The starting design was a nanobody with no reliably predicted resting place on its target, the ribosomal processing cysteine protease Prp from Bacillota. All structures and effects on binding described here came from computation rather than experiment. Residues are numbered sequentially along each chain, not by an antibody scheme.

Target sequence: MIEVIFKKNNKLIKFSSKGHANFNENGKDLICSAVSSIIIGGLNALQNKDSFVIKIKSGYVDVESLIDASEHDIIVFETIYIQLKTIEENYSKYLKVI

Starting nanobody: QVQLQESGGGLVQAGGSLRLSCAASGNISRDDRMGWYRQAPGKEREFVAGIKYSGRTLYADSVKGRFTISRDNAKNTVYLQMNSLKPEDTAVYYCAVIVKLPGQSVSQDRYWGQGTQVTVSS

The two are predicted to dock like this:
Amino acid sequence: MIEVIFKKNNKLIKFSSKGHANFNENGKDLICSAVSSIIIGGLNALQNKDSFVIKIKSGYVDVESLIDASEHDIIVFETIYIQLKTIEENYSKYLKVI
Amino acid sequence: QVQLQESGGGLVQAGGSLRLSCAASGNISRDDRMGWYRQAPGKEREFVAGIKYSGRTLYADSVKGRFTISRDNAKNTVYLQMNSLKPEDTAVYYCAVIVKLPGQSVSQDRYWGQGTQVTVSS
Repeated sequence: MIEVIFKKNNKLIKFSSKGHANFNENGKDLICSAVSSIIIGGLNALQNKDSFVIKIKSGYVDVESLIDASEHDIIVFETIYIQLKTIEENYSKYLKVI
Repeated sequence: QVQLQESGGGLVQAGGSLRLSCAASGNISRDDRMGWYRQAPGKEREFVAGIKYSGRTLYADSVKGRFTISRDNAKNTVYLQMNSLKPEDTAVYYCAVIVKLPGQSVSQDRYWGQGTQVTVSS
């Protein structure tokens, strides 16, 4: 199961993702691919990347803002969240978004 | 692979000043960021200030105007000049390096020093 945690305190962002969906045991995990595309694509859209510390490993993403995030970058994280919640609606056994 | 040595902590009266130093050894690239975090008792470690090889700086709002970060690229050393110190600045101050991981456009990691105590008495 993939667990995503998104916290916003005013303009300070904390975001993490850990785990594997294990949706497709034939080595093609569509849920992992969808979640990874949403998260990595979103992080690449950040404009003020120096305002964050971003760590990416297999099955693990951690993001922390160092200062208040810009309006643009807040929208990026909110969009990531909405897309992940959309997947969770039909795949709650494989993805949990908090 | 990166070693960090902080110095300059101590006890100071409110309104006073301290200058922290952090010497880095090991493999530091021009894409890496150096900076300072602090941790007060019972609180989470928080970002204070950061600086890039280019000299671009970043400050937490709580220290803007009072703290100045600088670096000497030839010595791989960063400094934190702390002025107008307040009791709420009391914490262990950690030097940090934020390294860009190879083969990734955005992925980073953090390495920590052992910390130096700053105590601001009222």

Each design was made by changing the parent sequence, the best nanobody so far, and was compared with it. The first, I98→G in CDR3, had lower predicted affinity. Glycine removed a branched hydrophobic side chain and allowed more backbone freedom, but neither version had a dependable pose in which to trace the loss.

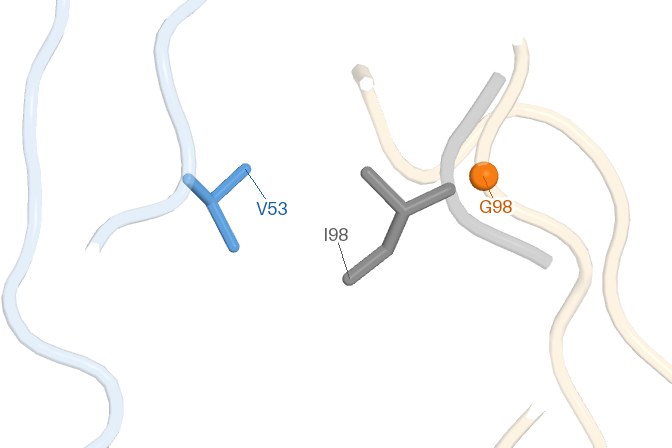
I98→G near target V53, with the old side chain gray, the new one orange and target residues blue. Here and below, any dashes link polar atoms that lie close in one sampled model; the text follows the consensus of the predictions, so the two can differ.

R33→N + R110→N was predicted to impair binding. Long, positive side chains in CDR1 and CDR3 became short, neutral amides, and the nanobody's placement remained uncertain.

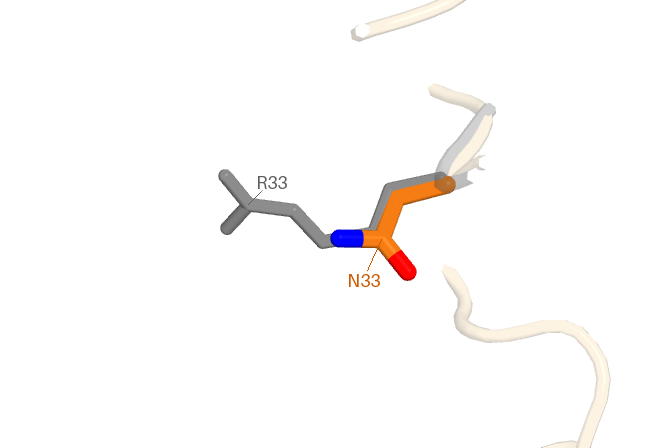
R33→N, with the old binder laid onto the new pose and no target residue close enough to draw.

R33→K + K52→N + S107→I, spanning all three CDRs, was predicted to destabilize the complex. Position 33 kept its charge, 52 lost its own and 107 became hydrophobic, with no trustworthy contacts to separate their effects.

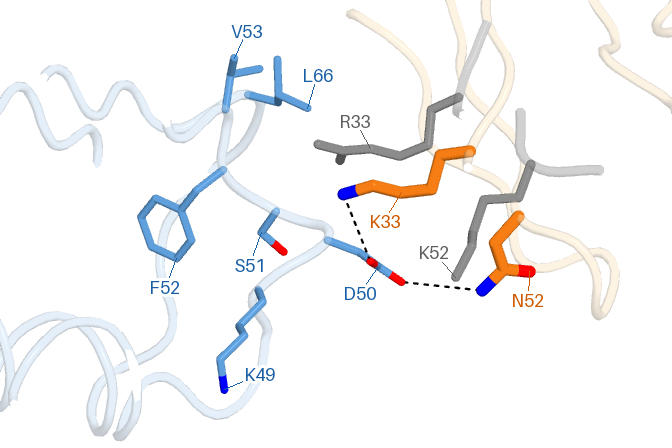
R33→K and K52→N with target K49 to V53 and L66.

S105→G in CDR3 left predicted affinity essentially unchanged. Removing the small polar side chain did not settle the pose, and the parent sequence was retained.

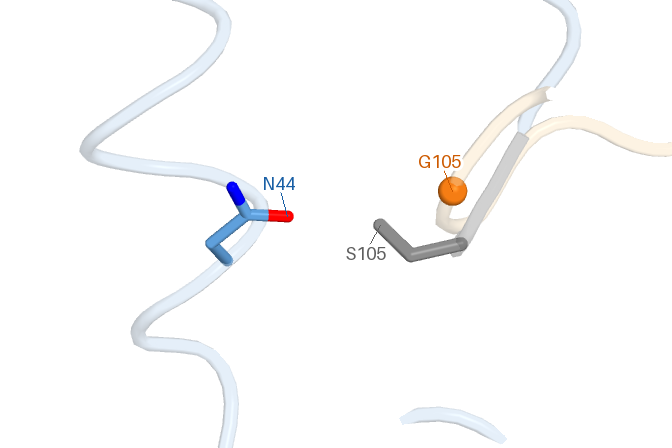
S105→G beside target N44.

For S107→E + R110→F, predicted affinity was lower. CDR3 gained an acid and traded a base for an aromatic ring, still without a defined interface.

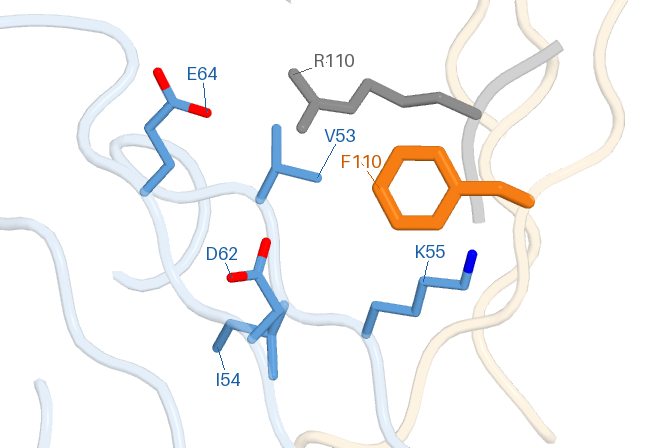
R110→F with target V53, I54, K55, D62 and E64.

R110→G was predicted to impair binding. As a lone change, it suggested that the arginine was useful, although no partner could be assigned to it.

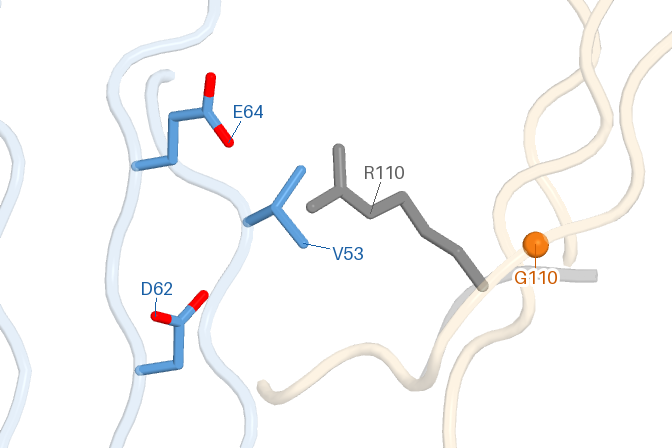
R110→G near target V53, D62 and E64.

R33→N + D109→E was predicted to destabilize the complex. One change removed a CDR1 charge and the other lengthened a CDR3 acid; the uncertain pose implicated neither in particular.

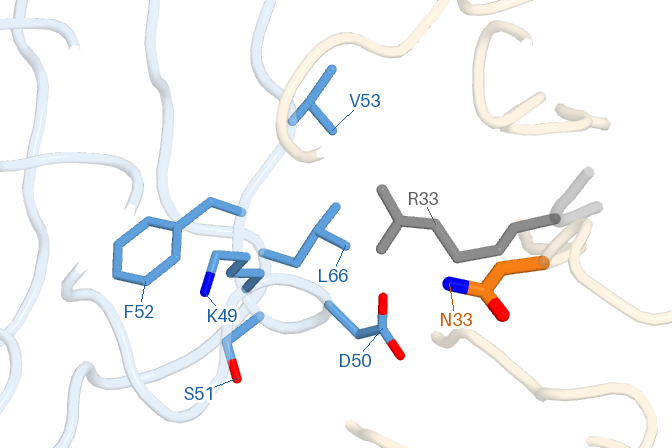
R33→N with target K49 to V53 and L66.

With R110→F alone, predicted affinity was lower. The pose stayed unresolved, but since neither glycine nor a bulky ring could replace arginine, its charge or hydrogen bonding plausibly mattered.

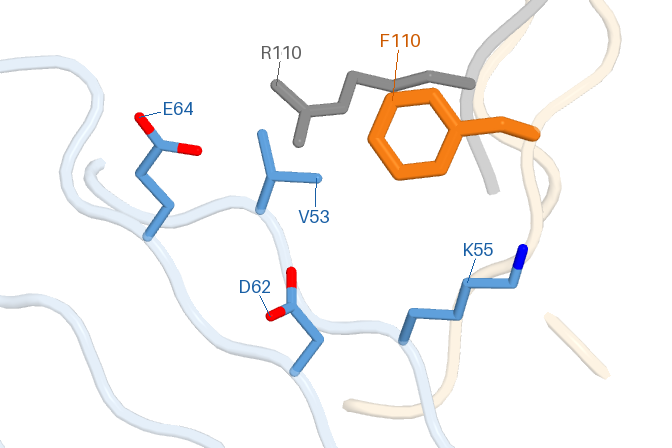
R110→F near target V53, K55, D62 and E64.

L58→E + D109→Q was predicted to impair binding. A hydrophobic CDR2 residue became acidic while CDR3 lost an acid, and no reliable contacts were available to explain the result.

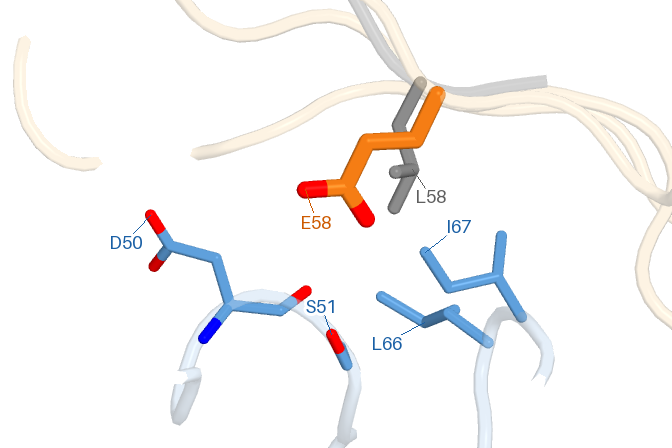
L58→E with target D50, S51, L66 and I67.

S105→P + Q108→T was predicted to improve binding and became the parent sequence. The nanobody now had a credible pose. Its P105 nestled against target I40, L43 and N44, all helical, and against I56 on a strand. Its T108 formed a backbone-to-backbone hydrogen bond with target I54, and also bonded to that backbone through its side chain. Proline offers a compact nonpolar ring and stiffens a loop, while threonine favors the extended shape needed to pair with a strand. Either change, or both, could have produced the gain.

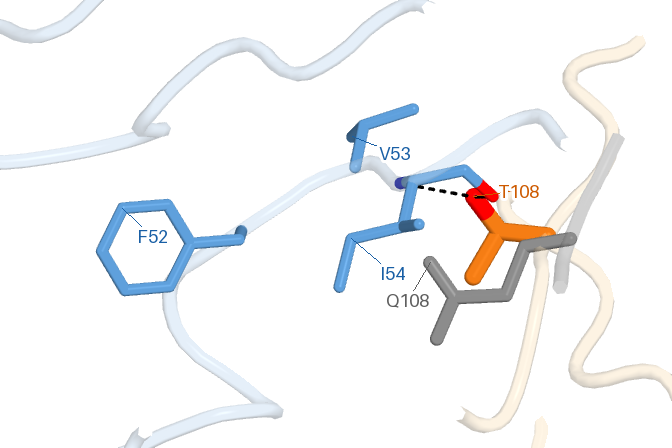
Q108→T beside target F52, V53 and I54.

I98→T + P105→A was predicted to destabilize the complex severely, and the pose became uncertain again. In the parent sequence, I98 had rested on target V53 and L66, while P105 covered the patch around target I40. Both replacements offered less nonpolar surface, so two hydrophobic anchors were probably weakened at once.

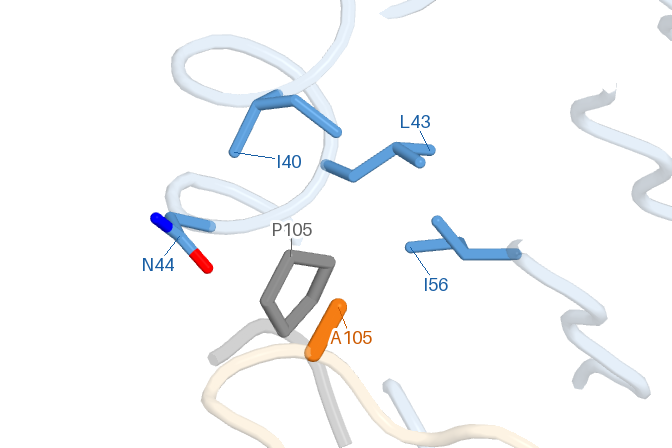
P105→A with target I40, L43, N44 and I56.

V106→D in CDR3 gave higher predicted affinity and was carried forward. Valine and aspartate alike only grazed target I54. Elsewhere, nanobody R33 and S107 gained hydrogen bonds to the backbones of target F52 and I56, respectively, and nanobody K52 met target D50, while I98 lost touch with target L66. The benefit therefore seemed indirect, perhaps because a charged side chain suited a largely exposed position and let the loop settle differently.

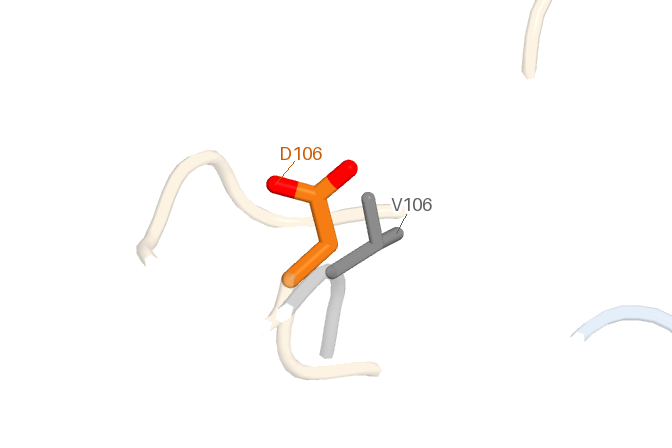
V106→D, with no target residue near enough to be drawn.

Q104→S + S107→A was predicted to impair binding. Nanobody Q104 had only brushed target I40 and N44, whereas serine hydrogen-bonded to N44. Alanine at 107 still lay against target I56 but lacked the hydroxyl that had bonded to its backbone, and nanobody L58 parted from target L66. These losses may have outweighed the new bond.

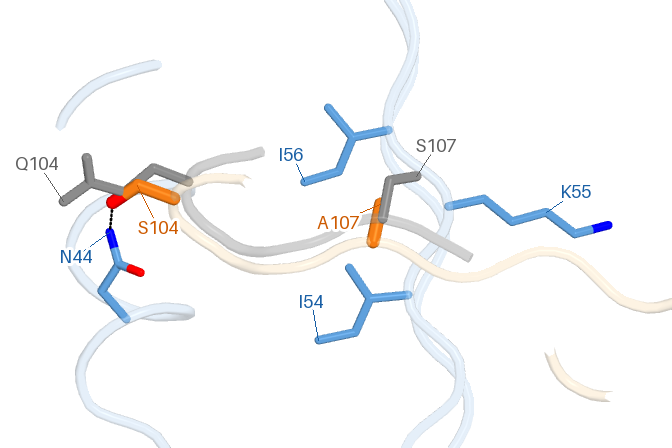
Q104→S and S107→A with target N44, I54, K55 and I56.

R33→K + T108→R had lower predicted affinity. Lysine formed a salt bridge with target D50 in place of arginine's hydrogen bonds to the target backbone at D50 and F52. Arginine at 108 kept the backbone pairing with target I54 but lost threonine's side-chain bond. Nanobody L101, Q104 and D106 gained contacts with target K55, I56 and K49, respectively, yet K52 left target D50 and P105 withdrew from target I40 and L43. The new contacts apparently did not repay a less well seated proline and the missing bonds.

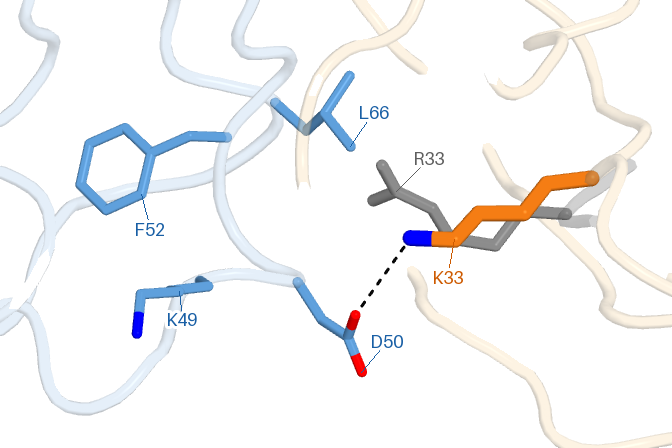
R33→K near target K49, D50, F52 and L66.

Y53→I + Q104→S was predicted to stabilize the complex and became the parent sequence. Neither residue at CDR2 position 53 had a lasting contact, and serine at 104, like glutamine, only skimmed target I40 and N44. However, nanobody R33 and K100 gained salt bridges to target D50, and I98 returned to target L66. In exchange, R33 lost its bond to target F52, K52 its contact with target D50, and S107 its packing against target I56. Better charge pairing may have helped, though the changed residues' own contacts did not explain the gain.

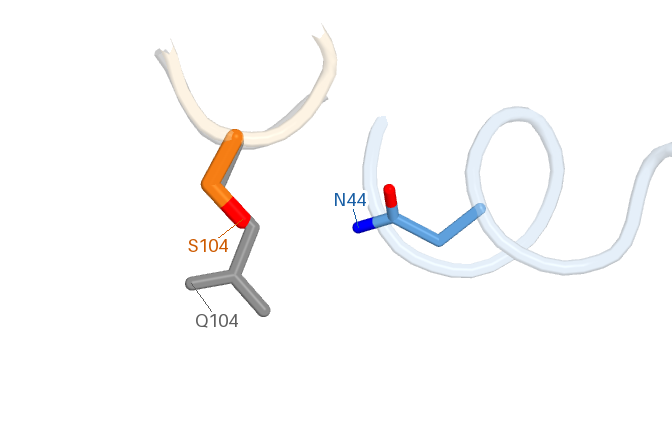
Q104→S beside target N44.

R56→S + K100→R + S107→A was predicted to improve binding, and all three changes were kept. Position 56 in CDR2 made no stable contact before or after. Arginine at 100 preserved the salt bridge to target D50, with a guanidinium group well shaped for a carboxylate. Alanine at 107 gave up serine's bonds to the target backbone at I54 and I56, and merely grazed I54. Nanobody T108 gained packing against target V53, while R33 lost its bond to the backbone of target D50. No single change could be credited, but the serine's bonds were evidently dispensable in this setting.

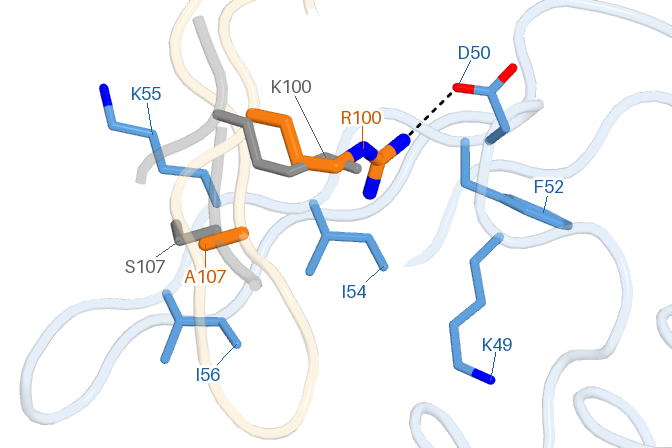
K100→R and S107→A with target K49, D50, F52 and I54 to I56.

Predicted affinity was lower for S104→G + A107→M + R110→F. Glycine removed the hydrogen bond that S104 made to target N44 in the parent sequence, while methionine reached target I56. Phenylalanine kept arginine's contact with target V53 and added K55, but could not form its salt bridge with target E64. Nanobody L58 also left target S51. Added nonpolar contact seemed a poor exchange for the polar bonds, consistent with the earlier results at 110.

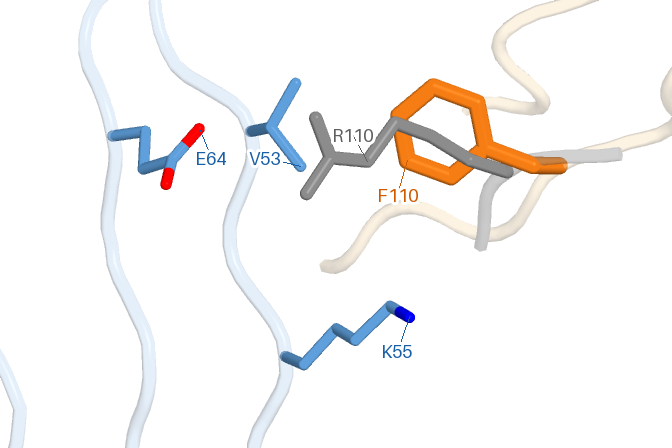
R110→F with target V53, K55 and E64.

R100→E + S104→D + R110→M was predicted to impair binding greatly, leaving no dependable pose. The replaced residues had supplied salt bridges to target D50 and E64 and the hydrogen bond to target N44. Removing two positive charges and adding two negative ones probably turned attraction into repulsion, especially near D50.

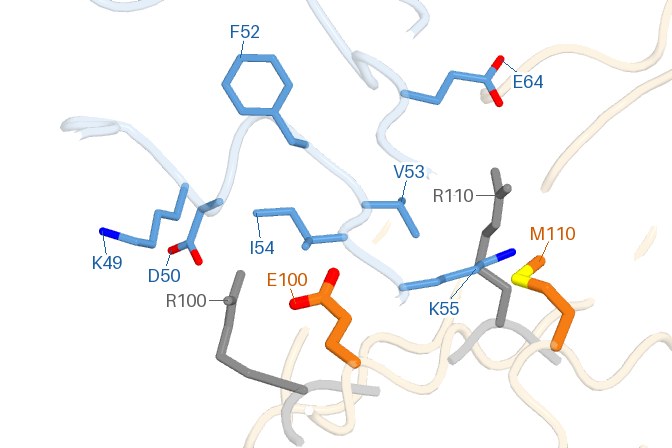
R100→E and R110→M with target K49, D50, F52 to K55 and E64.

With I98→S + D106→N, predicted affinity was far lower and the placement was no longer reliable. Nanobody D106 had scarcely met target I54, whereas I98 had covered target V53 and L66. Losing that hydrophobic cover was the likelier cause, in keeping with the glycine and threonine designs at 98, although an indirect role for the aspartate could not be excluded.

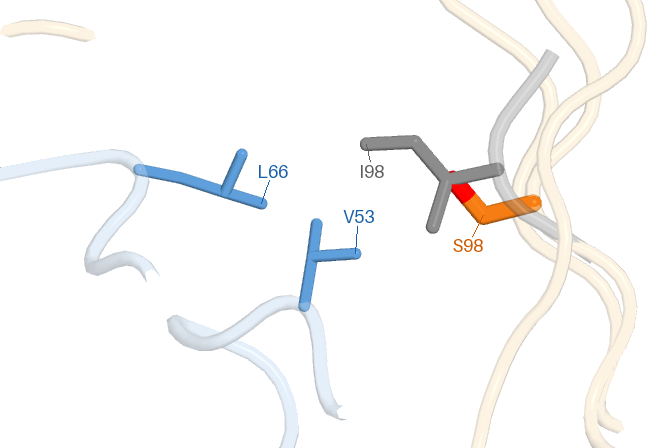
I98→S near target V53 and L66.

The best design overall carried Y53→I + R56→S + K100→R + Q104→S + S105→P + V106→D + S107→A + Q108→T. It had a confidently modelled interface and far higher predicted affinity than the starting nanobody.

Final nanobody: QVQLQESGGGLVQAGGSLRLSCAASGNISRDDRMGWYRQAPGKEREFVAGIKISGSTLYADSVKGRFTISRDNAKNTVYLQMNSLKPEDTAVYYCAVIVRLPGSPDATDRYWGQGTQVTVSS

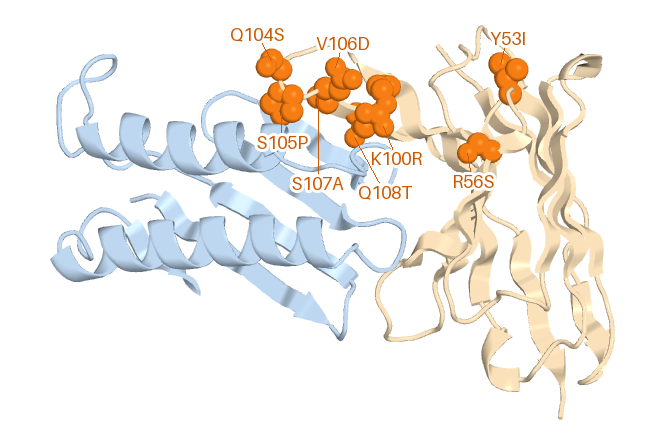
The final complex, with the target pale blue, the binder pale orange and side chains that differ from the start shown as orange spheres.

The predictions favored a CDR3 that paired with the target's strand at I54 and was anchored by nonpolar contacts. On the nanobody, this meant threonine at 108 for the backbone bonds, proline at 105 against target I40, L43, N44 and I56, and isoleucine at 98 over target V53 and L66. Framework F47 extended the hydrophobic cover to target L66 and I67, and L58 lay against target S51 and I67.

Around this core, the predictions favored positive side chains facing the target's acids: R33, K52 and R100 at target D50, and R110 at target E64. Nanobody S104 supplied a small hydrogen-bonding partner for target N44, and aspartate was preferred to valine at 106. Framework E44 paired with target K14, while framework D61 sat near the like-charged target D68, a possible liability that was never tested. The predictions argued against small or polar residues at 98, against replacing the arginine at 110, and, from combined changes only, against disturbing P105 or T108 or placing an acid opposite target D50.